Designing a nanobody against the Tensin-4 SH2 domain

The target is the SH2 domain of human Tensin-4: WFKPNITREQAIELLRKEEPGAFVIRDSSSYRGSFGLALKVQEVPASAQSRPGEDSNDLIRHFLIESSAKGVHLKGADEEPYFGSLSAFVCQHSIMALALPCKLTIPQ

The starting nanobody, numbered sequentially along its chain, is: EVQLVESGGGLVKPGGSLRLSCAASGFTVSNYATAWFRQAPGKEREFVSAISYYGYTKYADSVKGRFTISRDNAKNSLYLQMNSLRAEDTAVYYCARSDWDNVGESESEYDYWGQGTLVTVSS

Computed backbone of the complex, before any changes:
Amino acid sequence: WFKPNITREQAIELLRKEEPGAFVIRDSSSYRGSFGLALKVQEVPASAQSRPGEDSNDLIRHFLIESSAKGVHLKGADEEPYFGSLSAFVCQHSIMALALPCKLTIPQ
Amino acid sequence: EVQLVESGGGLVKPGGSLRLSCAASGFTVSNYATAWFRQAPGKEREFVSAISYYGYTKYADSVKGRFTISRDNAKNSLYLQMNSLRAEDTAVYYCARSDWDNVGESESEYDYWGQGTLVTVSS
């Protein structure tokens, strides 16, 4: 699930035909010490939908994950814990969604 | 091209109300996390309110109960209803959009900004 060198668009393409819960984590070159989480969700509110198309990028959501001396943390989620590693973050979010819109599905 | 254009600012007496508008173009406003910030003269830009793609809202403590963030998909616009205005609410108000779904209070989390609209609360 860790693909540090891919772009946002490449992450979208990887997840376009995947099932809900599929995800990928990349480096965020725009934000030092941050990762980008791309996550396929089952649905978004009708108001949040873009124009109709064959494939919908609306189901692929993007979250910043901070990495600092305190640990790994979902940015802006004050109620979420700091994790000791990205693997620990992924493991916990595969068991409970917490502040994410759905659980992460760990690839086999 | 992504654009955000604020309007509705003006002069209002303490206790009054104003509604700010932010017209979005180049994107669907409800598909993104969007926010209002404000900057008083000589101060740093500060968080006012944000709304996520799924409708979750956040407010700065100083505006809770007085300000309401909302969107109108038909007009592709973000709004800030400001009630019970005080002199300390005097600022230039900016709307912003993030490329990320995090509903954060830091201006560094927002990637696109409008030009601002001035709100003056004075007797």
């Amino acid at each position: 699930w860790f693909k540090p060198n891919i772009t946002r668009e490449q992450a979208i393409e990887l997840l376009r035909k995947e099932e809900p819960g599929a995800f990928v984590i990349r480096d965020s070159s725009s934000y030092r010490g941050s990762f980008g989480l791309a996550l396929k969700v089952q649905e978004v509110p009708a108001s949040a939908q873009s124009r109709p198309g064959e494939d919908s990028n609306d189901l692929i959501r993007h979250f910043l994950i901070e990495s600092s001396a305190k640990g790994v943390h979902l940015k802006g989620a004050d109620e979420e814990p700091y994790f000791g590693s990205l693997s620990a973050f992924v493991c916990q979010h595969s068991i409970m969604a917490l502040a994410l819109p759905c659980k992460l599905t760990i690839p086999q | 091209e992504v654009q955000l254009v604020e309007s509705g600012g003006g002069l209002v007496k303490p206790g009054g109300s104003l509604r700010l508008s932010c017209a979005a173009s180049g994107f669907t406003v409800s598909n993104y996390a969007t926010a209002w910030f404000r900057q008083a003269p000589g101060k740093e830009r500060e968080f006012v309110s944000a709304i996520s793609y799924y409708g979750y809202t956040k407010y700065a403590d100083s505006v809770k109960g007085r300000f309401t963030i909302s969107r109108d998909n038909a007009k592709n616009s973000l709004y800030l209803q400001m009630n019970s205005l005080r002199a300390e609410d005097t600022a230039v108000y900016y709307c912003a959009r993030s490329d990320w779904d995090n509903v954060g209070e830091s201006e560094s989390e927002y990637d696109y900004w409008g030009q601002g609209t001035l709100v003056t609360v004075s007797s």

All structures and binding outcomes here come from computation, not from measurement.

The first variant puts leucine in place of Trp100 in the binder's CDR3, where the tryptophan lies against target Tyr31, Gly36, His62, Phe63 and Leu64. For binding, the mutation is predicted to be harmful. Leucine no longer reaches Gly36 or Phe63, which suggests that this patch needs a broad side chain.

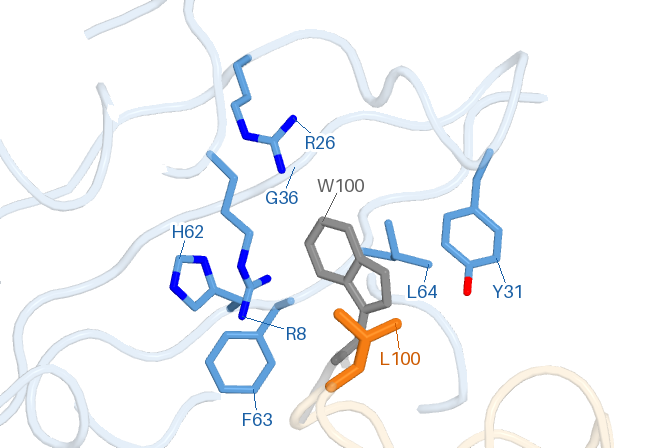
Leucine in place of Trp100 near target Gly36, His62 and Phe63, with the old side chain gray, the new one orange and target residues blue. These views use one predicted model apiece and draw its polar contacts as dashes; some don't hold up in repeat predictions, and the text doesn't count them.

Next comes leucine in place of Glu109, a CDR3 residue resting on target Lys75. The computed effect on binding is beneficial, and the mutation is kept. Leucine rests on the same lysine, perhaps suiting its hydrocarbon stem, though the contacts alone do not explain the gain.

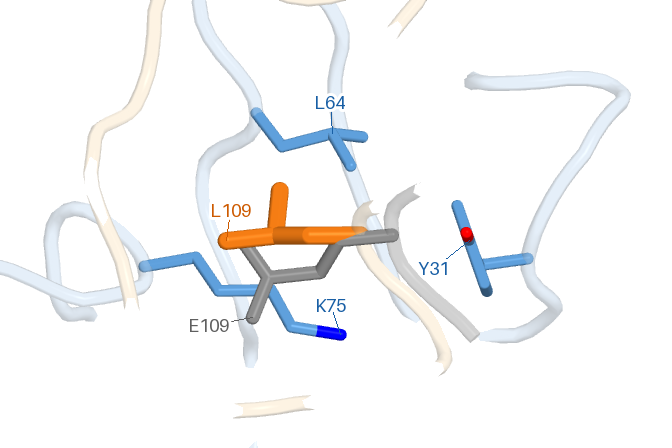
Leucine in place of Glu109, with target Tyr31, Leu64 and Lys75.

Valine in place of Asn31 (CDR1) comes with aspartate in place of Lys58 (CDR2). The asparagine hydrogen-bonds to target Asp58 and Arg61, while the lysine bonds to the backbone of target Gly76 and forms a salt bridge with Asp78. When both mutations enter the best design so far, predicted binding is greatly weakened. Valine loses the side-chain hydrogen bonds, and the aspartate, possibly repelled by Asp78, finds no stable partner. Either loss could be responsible.

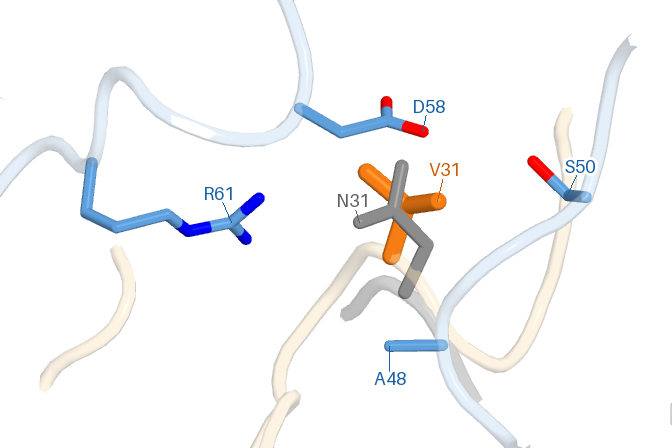
Valine in place of Asn31, with target Ala48, Asp58 and Arg61.

In CDR3, isoleucine in place of Asp101 accompanies methionine in place of Leu109. The aspartate pairs with target Arg61 and bonds to the His62 backbone, and the leucine touches target Lys75. Our model suggests that the pair severely hinders recognition. No reliable bound structure emerges, so blaming the lost aspartate is only a chemical guess.

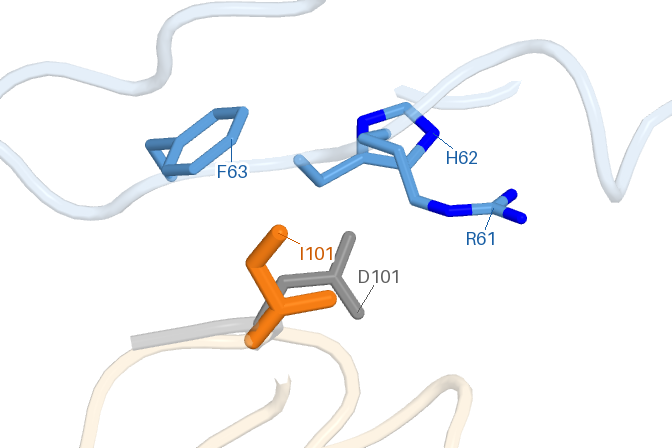
Isoleucine in place of Asp101, with target Arg61, His62 and Phe63.

Another variant has glycine in place of Ser30 (CDR1) and leucine in place of Gly104 (CDR3). The serine only grazes target Ser47 and Ala48, as Gly104 does target Gly76. Predicted binding improves, and both mutations are carried forward. Gly30 stays peripheral, while Leu104 settles against target Lys75. The added nonpolar contact may help, but neither mutation is tested alone.

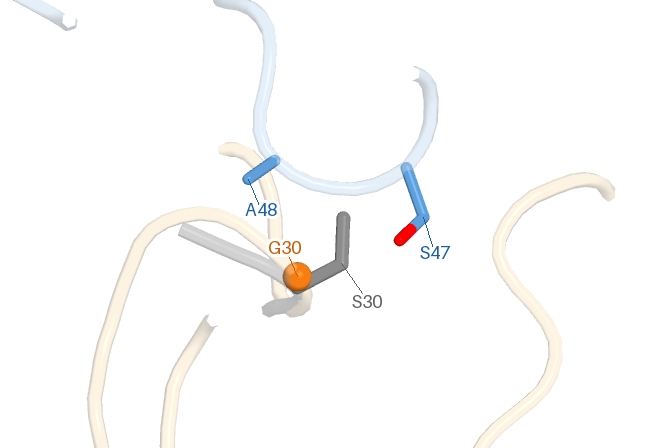
Glycine in place of binder Ser30, with target Ser47 and Ala48.

Now take alanine in place of Lys58, the partner of target Gly76 and Asp78, with glutamate in place of Asp99 (CDR3), whose backbone bonds to target Arg8. This binder is predicted to underperform the best design so far by a wide margin. Glu99 gains salt bridges to target Arg8 and Arg26, but Ala58 makes no lasting contact. Losing the lysine may outweigh the new charge pairs.

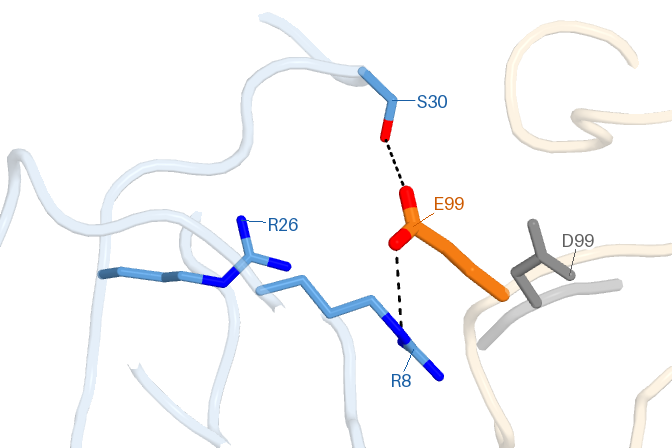
Glutamate in place of Asp99, with target Arg8, Arg26 and Ser30.

Serine returns in place of the binder's peripheral Gly30, alongside glutamine in place of Tyr53, a CDR2 ring lying against target Val44, Pro45, Ala48 and Arg61. For binding, the pair is predicted to be very harmful. The serine hydrogen-bonds to target Ser47, but glutamine loses Val44 and Ala48. A flexible polar side chain probably covers this largely nonpolar patch poorly.

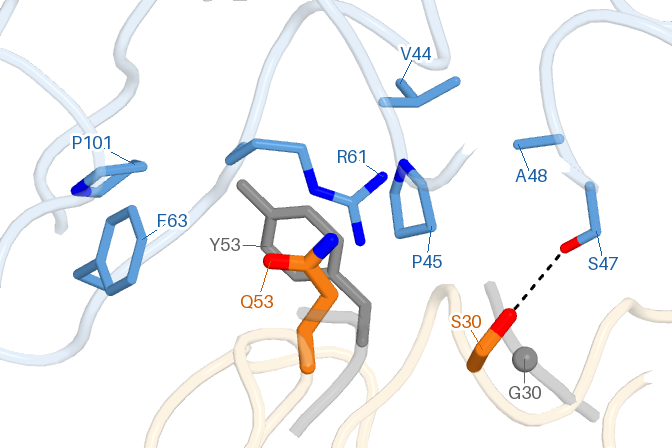
Glutamine in place of Tyr53 and serine in place of Gly30, with target Val44, Pro45, Ser47 and Ala48.

Phenylalanine in place of Tyr53 removes just the hydroxyl from the binder's ring on that patch. The computed effect on binding is neutral, and tyrosine stays. Phenylalanine keeps the same contacts and adds target Pro101, so the hydroxyl seems dispensable.

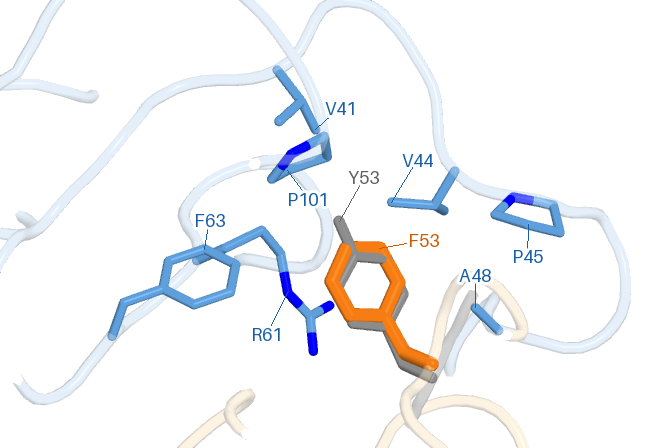
Phenylalanine in place of Tyr53, with target Val44, Pro45, Arg61 and Pro101.

Tryptophan in place of Tyr53 is then combined with leucine in place of Asn31, which touches target Ala48 and bonds to Arg61. When these enter the best design so far, predicted binding is essentially unchanged, and neither is kept. Leu31 retains the backbone bond to Arg61 and meets target Val44, while Trp53 extends to target Val41 and Pro101. New packing may offset the lost side-chain hydrogen bond.

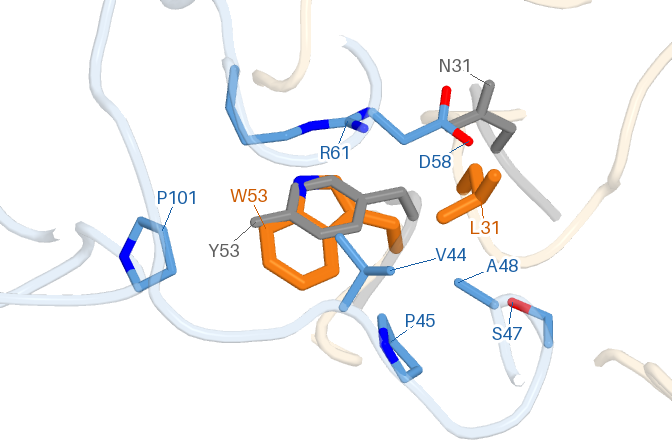
Tryptophan in place of Tyr53 and leucine in place of Asn31, with target Val44, Arg61 and Pro101.

Proline in place of Tyr53 and proline in place of Lys58 alter the CDR2 residues facing target Val44 and Asp78, respectively. Our model suggests that they strongly hinder recognition. Pro53 bonds through its backbone to target Ser47 but keeps only Pro45 of the old packing partners, and Pro58 disengages. Binder Asp101 also loses some contact with target His62, so the disturbance seems to spread.

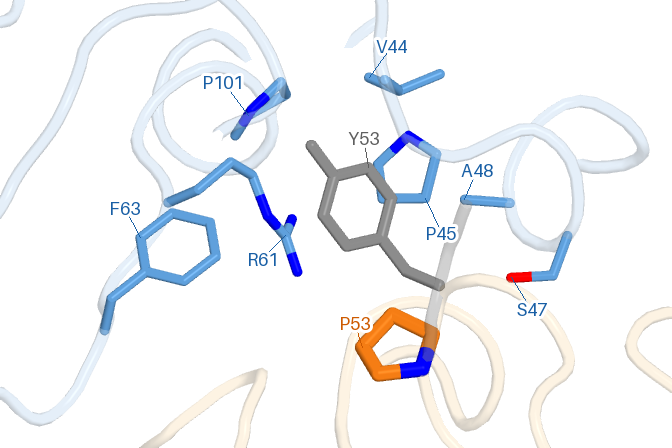
Proline in place of Tyr53, with target Val44, Pro45 and Ser47.

Asparagine in place of Tyr53, on the target's Val44 patch, comes with aspartate in place of Leu104, which leans on target Lys75. Predicted binding deteriorates. Asp104 gains a salt bridge to Lys75, but Asn53 merely brushes target Arg61. The missing ring plausibly costs more than the charge pair returns.

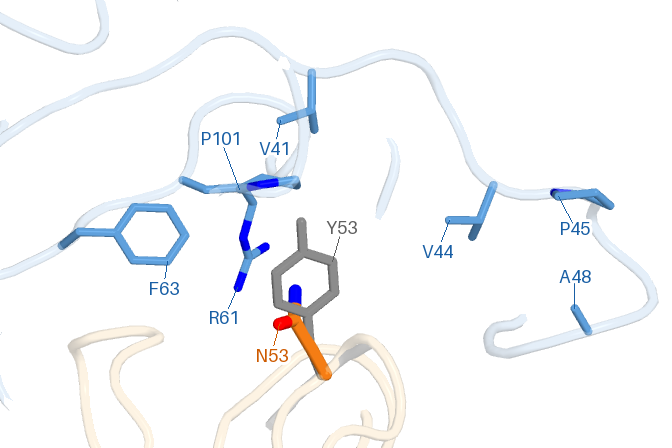
Asparagine in place of Tyr53, with target Val44, Pro45, Ala48 and Arg61.

Consider arginine in place of Tyr56 (CDR2) with leucine in place of Val103 (CDR3). The tyrosine has no stable target partner, and the valine only skims target Gly76. This variant is predicted to outbind the best design so far, and both mutations are kept. Arg56 forms a salt bridge with target Glu79 and touches Ala99, while binder Tyr53 and Tyr54 gain contact with target Pro101. Leu103 still only skims Gly76, so the new charge pair is a plausible but unisolated cause.

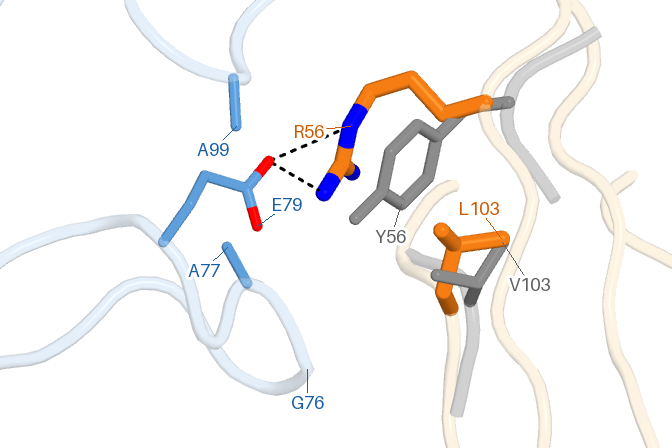
Arginine in place of Tyr56 and leucine in place of Val103, with target Gly76, Glu79 and Ala99.

Histidine in place of Phe27 (CDR1), which grazes target Arg51, is paired with proline in place of Asp99, the backbone partner of target Arg8. For binding, the pair is predicted to be inconsequential, and it is not kept. His27 stays marginal and Pro99 preserves the backbone bond, suggesting that position 99 needs no acid.

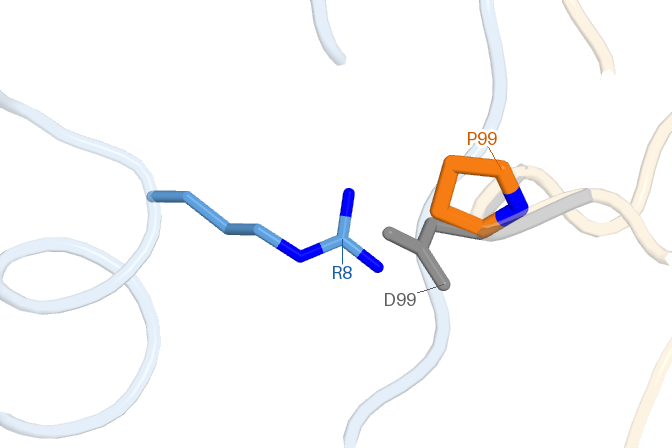
Proline in place of Asp99, with target Arg8.

Glutamate in place of Phe27, near target Arg51, joins tyrosine in place of Lys58, which holds target Gly76 and Asp78. The computed effect on binding is highly detrimental. Glu27 makes no lasting contact, and Tyr58 hydrogen-bonds to Asp78 but loses the salt bridge and the Gly76 bond. A neutral donor may be a poor substitute for the positive charge.

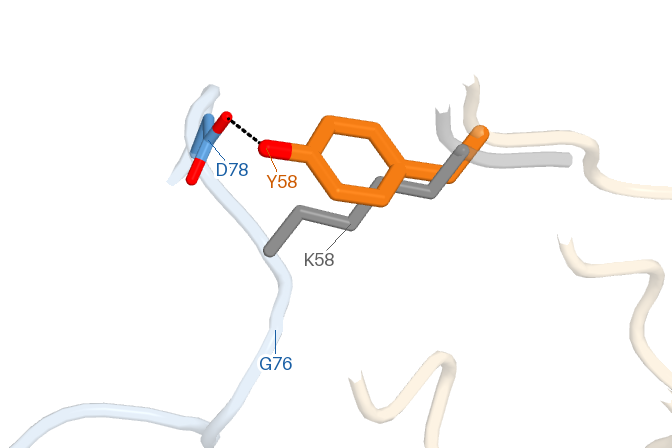
Tyrosine in place of Lys58, with target Gly76 and Asp78.

In CDR3, glutamate in place of Asp101 comes with tyrosine in place of Leu103. The aspartate fits against target Arg61, His62 and Phe63, while the leucine brushes target Gly76. With both introduced, predicted binding is greatly weakened. Glu101 keeps the salt bridge and the bond between backbones, but loses its packing and its side-chain bond to His62. Tyr103 presses on target Gly76 and Ala77, and the binder shifts, loosening its Asn31 contacts. Either larger side chain could force that movement.

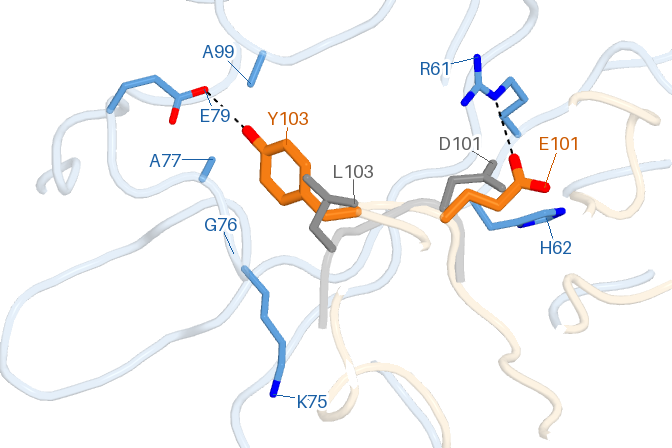
Glutamate in place of Asp101 and tyrosine in place of Leu103, with target Arg61, His62, Gly76 and Ala77.

Isoleucine in place of Leu104 changes the branching of a side chain resting on target Lys75. Our model suggests that this leaves recognition about the same, so leucine stays. Isoleucine touches Lys75 only lightly, but binder Asn102 now lies against it, perhaps compensating.

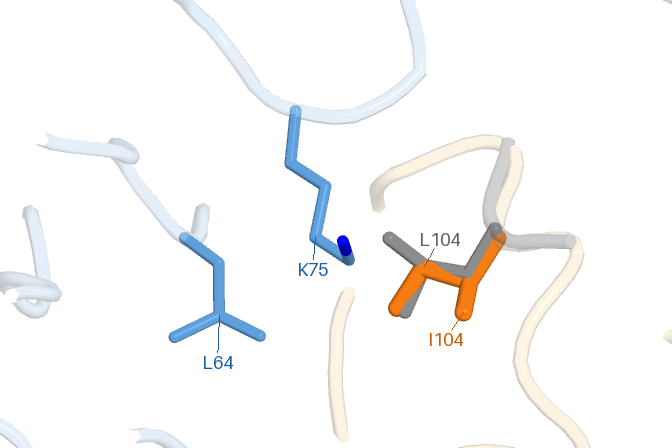
Isoleucine in place of Leu104, with target Leu64 and Lys75.

The best design overall carries Gly30, Arg56, Leu103, Leu104 and Leu109, and is predicted to bind far better than the start, with a confidently modelled interface. Its sequence is: EVQLVESGGGLVKPGGSLRLSCAASGFTVGNYATAWFRQAPGKEREFVSAISYYGRTKYADSVKGRFTISRDNAKNSLYLQMNSLRAEDTAVYYCARSDWDNLLESESLYDYWGQGTLVTVSS

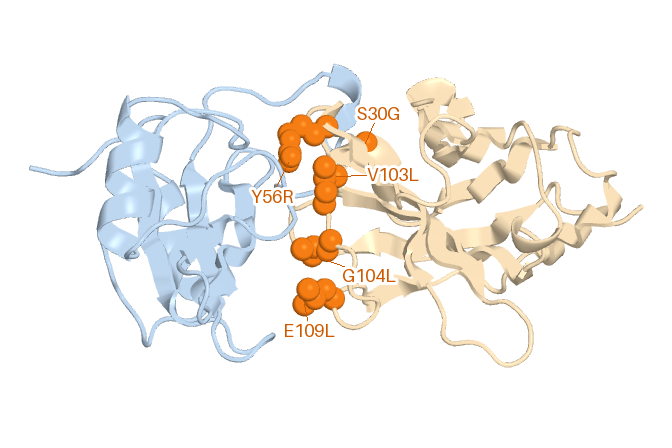
The final complex, with the target pale blue, the binder pale orange and the mutated side chains as orange spheres.

The predictions favor a binder whose CDR3 covers the target strand from Arg61 to Leu64, with a broad tryptophan at 100, a short aspartate at 101 and Asn102 bonding to the target backbone. Nonpolar side chains at binder positions 104 and 109 suit the flanks of target Lys75. In CDR2, they favor an aromatic ring at 53 against target Val44 and Pro45, and positive charges at 56 and 58 facing target Glu79 and Asp78. Binder positions 27 and 99 appear more tolerant. Although much of the evidence comes from paired mutations, the predictions argue against shrinking Trp100, replacing Asp101 or Lys58, or removing the aromatic ring at 53, even when a new salt bridge forms elsewhere.